User: The target is a DUF2790 domain-containing protein from Pseudomonas.

Target sequence: MALALDVIYKNVKVTGAYVTVAVATLGADKAEMTFSVQTCAQANGDPLTYVYYTTRYDMDGENPFKQAYEYLKTLPEFEGATDC

Starting minibinder: QSFRRLFRRALRRAKKEFGLSSKEVKRLRRALKKEQRRAERRGRRFARRGGADEDEFADAIWQAVKRRYPDLDPRYLIVLFQFAFQNAARRLQQ

The two are predicted to dock like this:
Amino acid sequence: MALALDVIYKNVKVTGAYVTVAVATLGADKAEMTFSVQTCAQANGDPLTYVYYTTRYDMDGENPFKQAYEYLKTLPEFEGATDC
Amino acid sequence: QSFRRLFRRALRRAKKEFGLSSKEVKRLRRALKKEQRRAERRGRRFARRGGADEDEFADAIWQAVKRRYPDLDPRYLIVLFQFAFQNAARRLQQ
């Protein structure tokens, strides 16, 4: 489970960067999920960036990782990302 | 990354986040071991069929864990899911 996305990292275009959700947790209110996102130049590579996001979580929806990736695809910085 | 390291990380996270007693930690450890074995069996089964979609594994594990622990606090449930999924995903990539 990952996204593919072209990104600019330190003024260098990285074509087809490999974006993965690494760790997810629920908040105390049980309605929000916080998860970490790694962007790598290639699969199994060291991360270029490591960023946390928080989104609303639906217990009756898809699995937690799927909901995380679907949320990322709604963000401007992930415009054009595709499932890979 | 060894399954043992992932297992210890999952237990540490659950203990830290929920303040579990030593007895409760032992119960959660037993549940995590069962879910690891189920995820490994599921991964072997899919590998024998020529490989598997990670999304399919994630969905199957999530539904199975929800069905198996219907009254479990979602904060624990997501820990079980992540542990089982990460073990299954690793086997498929080997």

Reply: All structures and binding effects here are predictions, not experimental findings.

User: Explain what L28A, D73E and Q82I do to binding. Binder Leu28 has no steady contact, loop residue Asp73 forms a salt bridge with target Lys30, and Gln82 hydrogen-bonds to the target's Ala24 backbone and touches Phe65.

Reply: They impair predicted binding, so the start remains the working design. No reliable pose emerges. Isoleucine's side chain cannot hydrogen-bond, which may contribute.

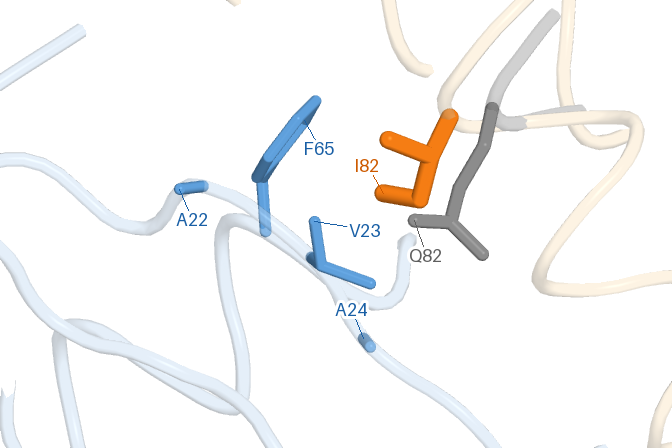
Q82I near target Ala24 and Phe65, with the old side chain gray, the new one orange and target residues blue. The close-ups each come from a single predicted structure, whose polar contacts are dashed; a bond that most other predictions lack is treated as absent in the text.

User: Do R13A, D55E and P74R leave binding intact? Arg13 hydrogen-bonds to target Ala24 and Thr25, Asp55 touches target Met1, and Pro74 rests against target Lys30 and Met59.

Reply: No, modelled binding suffers. Ala13 loses its contacts, Arg74 keeps only Met59, and Glu55 pairs with target Lys66 but approaches the like-charged Glu62. Lost hydrogen bonds and repulsion may outweigh the new salt bridge.

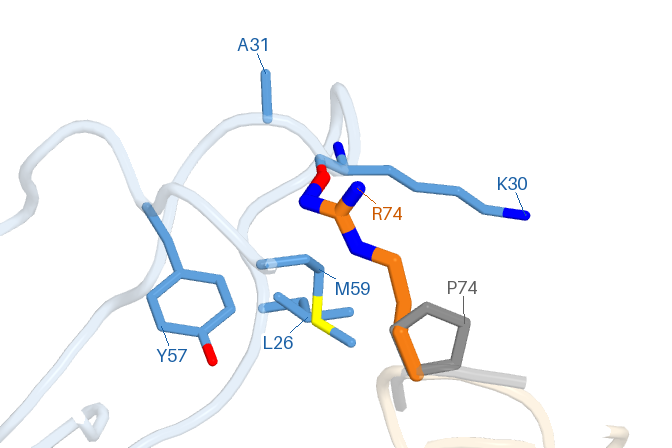
P74R near target Leu26, Lys30 and Met59.

User: Would Q82L with F85H make a stronger or weaker candidate? In helix 4, Gln82 bonds to target Ala24, and Phe85 lies against target Met1 and Phe65.

Reply: Weaker, the predictions suggest, with no dependable placement. Leucine gives up a hydrogen bond and histidine is more polar than phenylalanine, so either could be responsible.

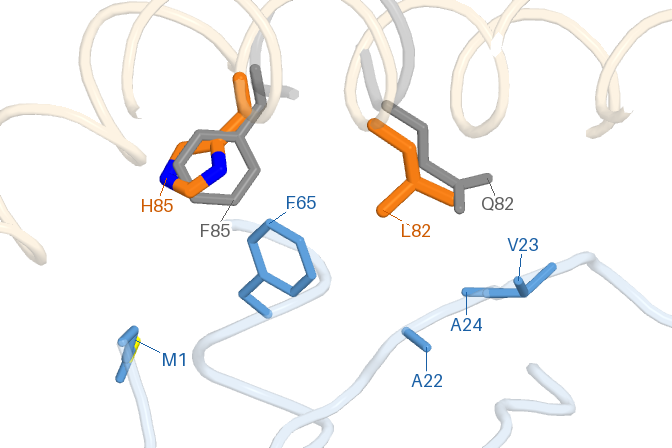
Q82L and F85H near target Met1, Ala24 and Phe65.

User: Is binding better after E54I and A58Q, or not? In helix 3, Glu54 hydrogen-bonds to the target's Met1 backbone, while Ala58 grazes target Met1 and Asn63.

Reply: Not better. It is predicted to be worse, and the new contacts are uncertain. Isoleucine cannot keep that bond, and glutamine may crowd the interface.

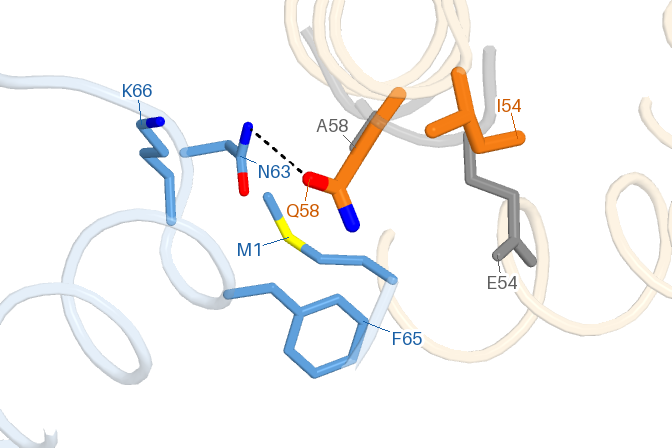
A58Q and E54I near target Met1 and Asn63.

User: Consider A58Q, W62E and Q86L. Trp62, in helix 3, covers target Met59, Asn63 and Pro64, while Ala58 brushes target Met1 and Asn63, and Gln86 target Ala22. Do they raise, lower or preserve binding?

Reply: They lower predicted binding sharply, leaving the pose unresolved. A charged glutamate is probably a poor substitute for a broad ring against methionine and proline.

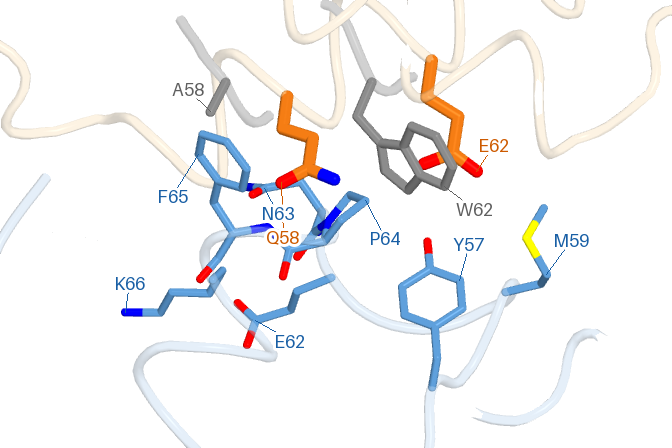
W62E and A58Q, laid onto the working design's pose, near target Met59, Asn63 and Pro64.

User: Explain what A58F, I78A and Q82M do. Ala58 makes only slight contact, Ile78 in helix 4 sits against target Leu26 and Pro64, and Gln82 bonds to target Ala24.

Reply: They greatly impair computed binding, and no trustworthy pose remains. Plausible costs include less hydrophobic contact at 78 and a missing hydrogen bond at 82.

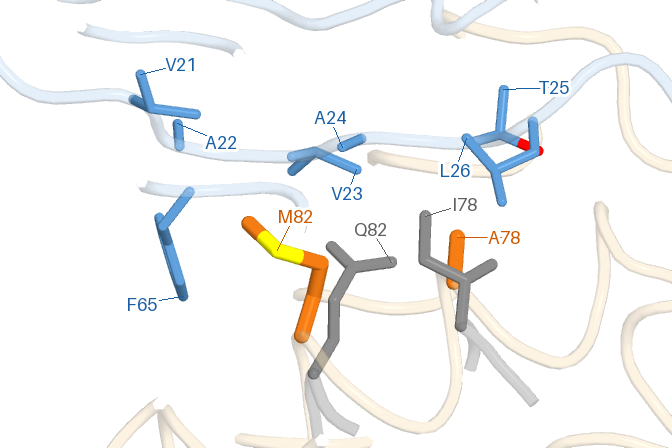
Q82M and I78A near target Ala24, Leu26 and Phe65.

User: Do R13M, P74Y and F81W leave binding intact? Arg13 bonds to target Ala24 and Thr25, Pro74 meets target Lys30 and Met59, and Phe81 covers target Asn63, Pro64 and Phe65.

Reply: No, they are expected to impair it. The placement is uncertain, but methionine lacks arginine's hydrogen-bond donors, and the larger rings may fit poorly.

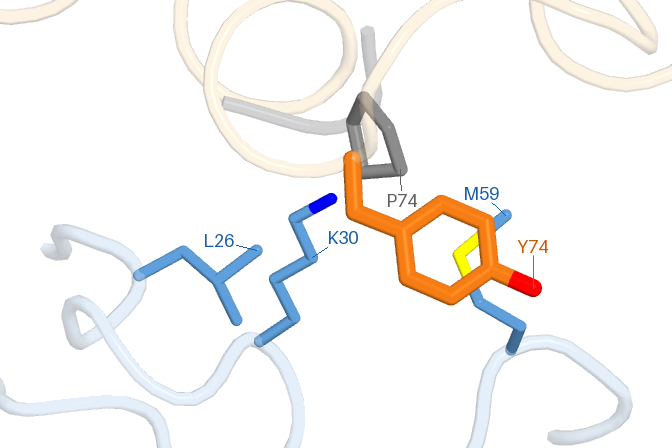
P74Y near target Leu26, Lys30 and Met59.

User: Would the E54L, F81V mutant be stronger or weaker? Glu54 bonds to target Met1, and Phe81 spans target Asn63 to Phe65.

Reply: Much weaker, by prediction, with no clear pose. Leucine cannot supply the hydrogen bond, and valine probably cannot reach across the patch the ring covers.

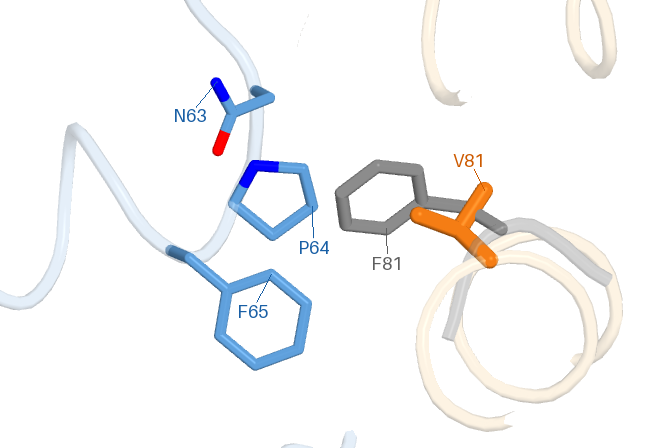
F81V near target Asn63, Pro64 and Phe65.

User: Is binding better after W62L, K66Y and R75V? Trp62 covers target Met59, Asn63 and Pro64, and binder Lys66 hydrogen-bonds to that methionine's backbone. Arg75 touches target Leu26, near the like-charged Lys30.

Reply: No, modelled binding is far worse, and the contacts cannot be assigned. Any relief of repulsion seems outweighed, perhaps by losing the tryptophan ring or lysine's bond.

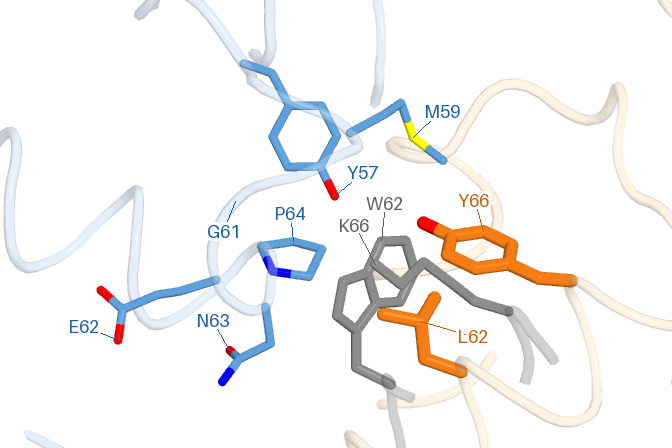
W62L and K66Y, laid onto the working design's pose, near target Met59 and Pro64.

User: Consider F57R and I78F. Binder Phe57, in helix 3, has no steady contact, and Ile78 touches target Leu26 and Pro64. Does binding rise, fall or hold?

Reply: Predicted binding rises, and this mutant becomes the working design. Phe78 keeps both contacts and adds target Ala24, Thr25, Met33 and Tyr57, while binder Pro74 also reaches Leu26. Arg57 has no steady partner either. The ring probably fills a largely hydrophobic site more fully, though neither mutation is tested alone.

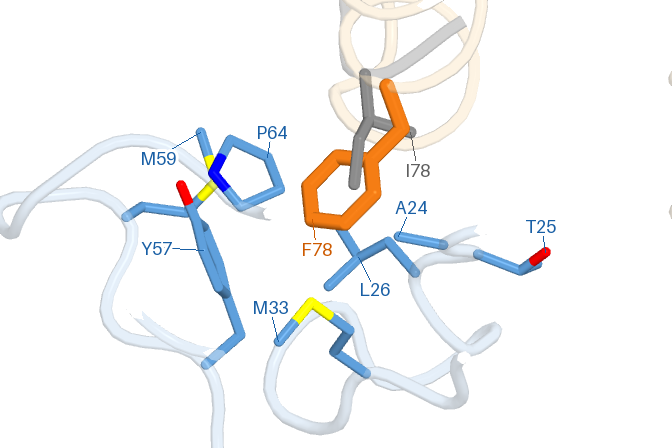
I78F near target Leu26, Met33, Tyr57 and Pro64.

User: Explain what A58S, W62K and F81V do. Ala58 grazes target Met1 and Asn63, Trp62 now also touches and hydrogen-bonds to target Tyr57, and Phe81 spans target Asn63 to Phe65.

Reply: They severely impair predicted binding, with no convincing pose. Removing both rings likely strips away much of the packing around target Pro64.

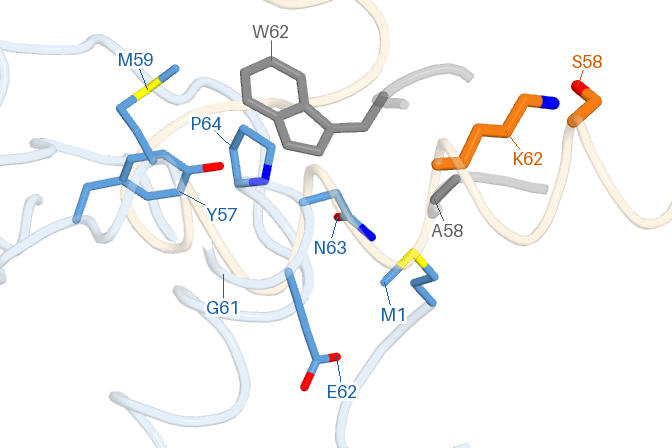
W62K and A58S, laid onto the working design's pose, near target Tyr57, Asn63 and Pro64.

User: Do A58F, W62Y and F78A leave binding intact? Ala58 only skims the target, Trp62 covers target Tyr57, Met59, Asn63 and Pro64, and Phe78 fills the site beside target Leu26.

Reply: No, computed binding drops steeply, and the arrangement is uncertain. Alanine probably leaves that site underfilled, and tyrosine may cover less than tryptophan.

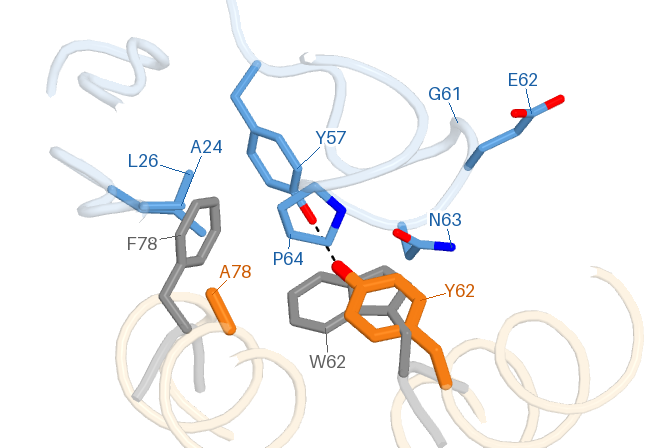
W62Y and F78A near target Leu26, Tyr57 and Pro64.

User: Would E17Q, G43A and Q82N give a stronger or weaker candidate? Neither Glu17 in helix 1 nor Gly43 in helix 2 has a steady contact in the working design. Gln82 bonds to target Ala24 and touches Phe65.

Reply: Much stronger, the predictions suggest, so this becomes the working design. Asn82 keeps the Ala24 backbone bond and rests against target Val23, Gln17 grazes target Thr25, and Ala43 makes no lasting contact. Binder Asp55 trades a salt bridge with target Lys66 for contact with Met1, while binder Arg13 and Phe85 lose target Val23 and Met1, respectively.

The shorter amide may fit the target strand better, and alanine may stabilize helix 2, but the contacts alone don't explain so large a gain.

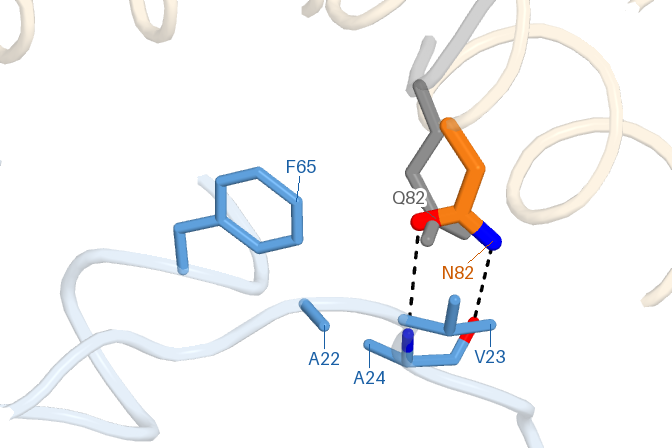
Q82N near target Val23, Ala24 and Phe65.

User: Is binding better after R75Y and F78W, or not? Both old residues touch target Leu26, and Phe78 also reaches target Met33 and Tyr57.

Reply: It is predicted to be far worse, without a reliable pose. Tryptophan may be too bulky for the site, although Tyr75 could also be responsible.

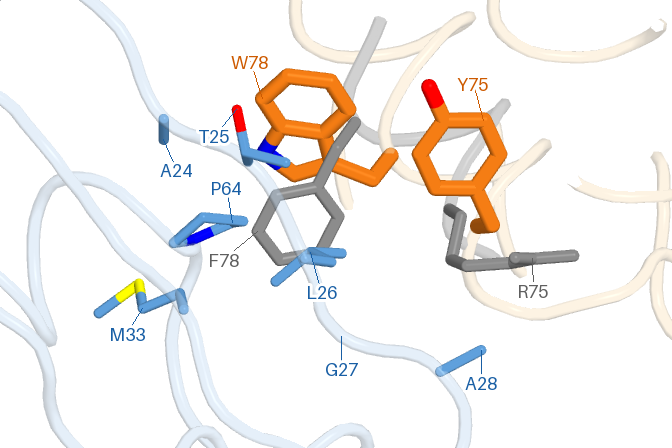
F78W and R75Y near target Leu26, Met33 and Pro64.

User: Consider E54M, A58L and Q86S. Glu54 bonds to target Met1, Ala58 brushes target Met1 and Asn63, and Gln86 skims target Ala22 and Val23. Do they raise, lower or preserve binding?

Reply: They lower modelled binding greatly. Met54 merely grazes Met1 and Ser86 has no steady contact, although Leu58 settles against Met1 and binder Trp62 regains a hydrogen bond to target Tyr57. Losing Glu54's bond may matter, as with isoleucine and leucine there.

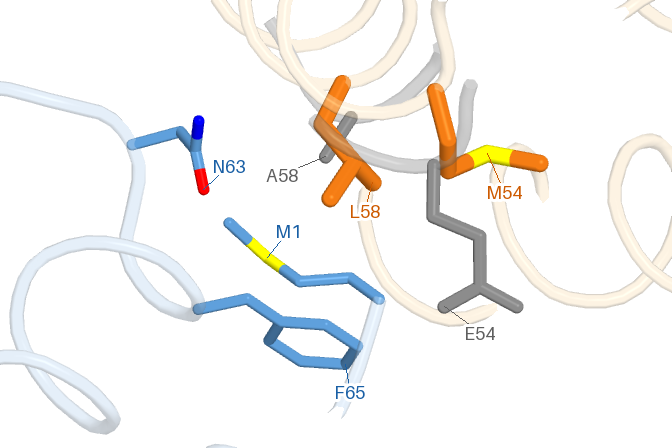
A58L and E54M near target Met1, Asn63 and Phe65.

User: Explain what A58F, W62Y and F78G do. Ala58 makes slight contact, Trp62 and Phe78 share target Tyr57 and Pro64, and Phe78 also meets target Leu26 and Met33.

Reply: They strongly impair predicted binding, leaving no settled pose. As with alanine at 78, the site is probably underfilled, and glycine may also loosen the helix. The other mutations could add to the loss.

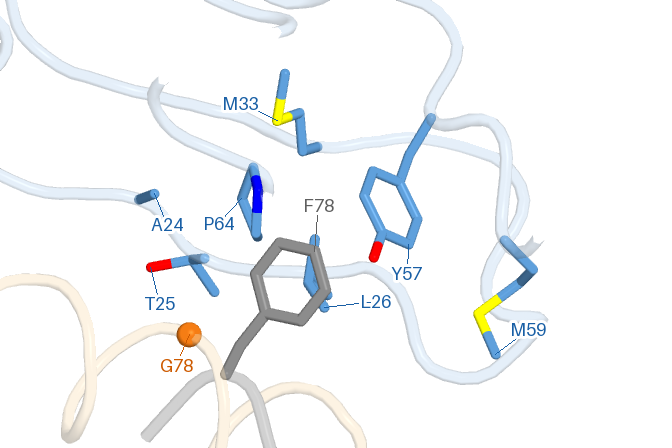
F78G near target Leu26, Met33 and Tyr57.

User: Which design is best overall?

Reply: The one carrying E17Q, G43A, F57R, I78F and Q82N, which is predicted to bind far better than the start.

Its sequence: QSFRRLFRRALRRAKKQFGLSSKEVKRLRRALKKEQRRAERRARRFARRGGADEDERADAIWQAVKRRYPDLDPRYLFVLFNFAFQNAARRLQQ

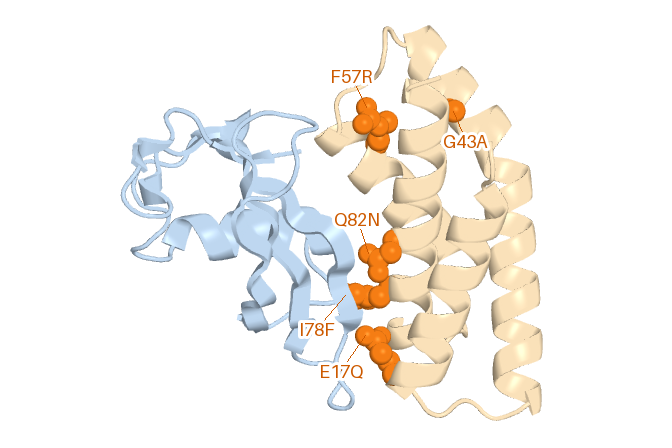
The final complex, with the target pale blue, the binder pale orange and side chains that differ from the start as orange spheres.

User: What does this target want from a binder?

Reply: The predictions favor three aromatic binder residues around target Pro64: Trp62 toward Tyr57 and Met59, Phe78 toward Leu26 and Met33, and Phe81 toward Asn63 and Phe65. Binder Pro74, Arg75 and Phe85 extend that packing. They also favor polar anchors: Asn82 for the target's Ala24 backbone, Glu54 for its Met1 backbone, and Asp73 for its Lys30.

Mutations always come in groups here, so advice on single positions is inference. Still, the predictions argue against replacing the rings at binder positions 62 and 81, a tiny side chain or tryptophan at 78, hydrophobic residues at 54 or 82, and anything larger than alanine at 58.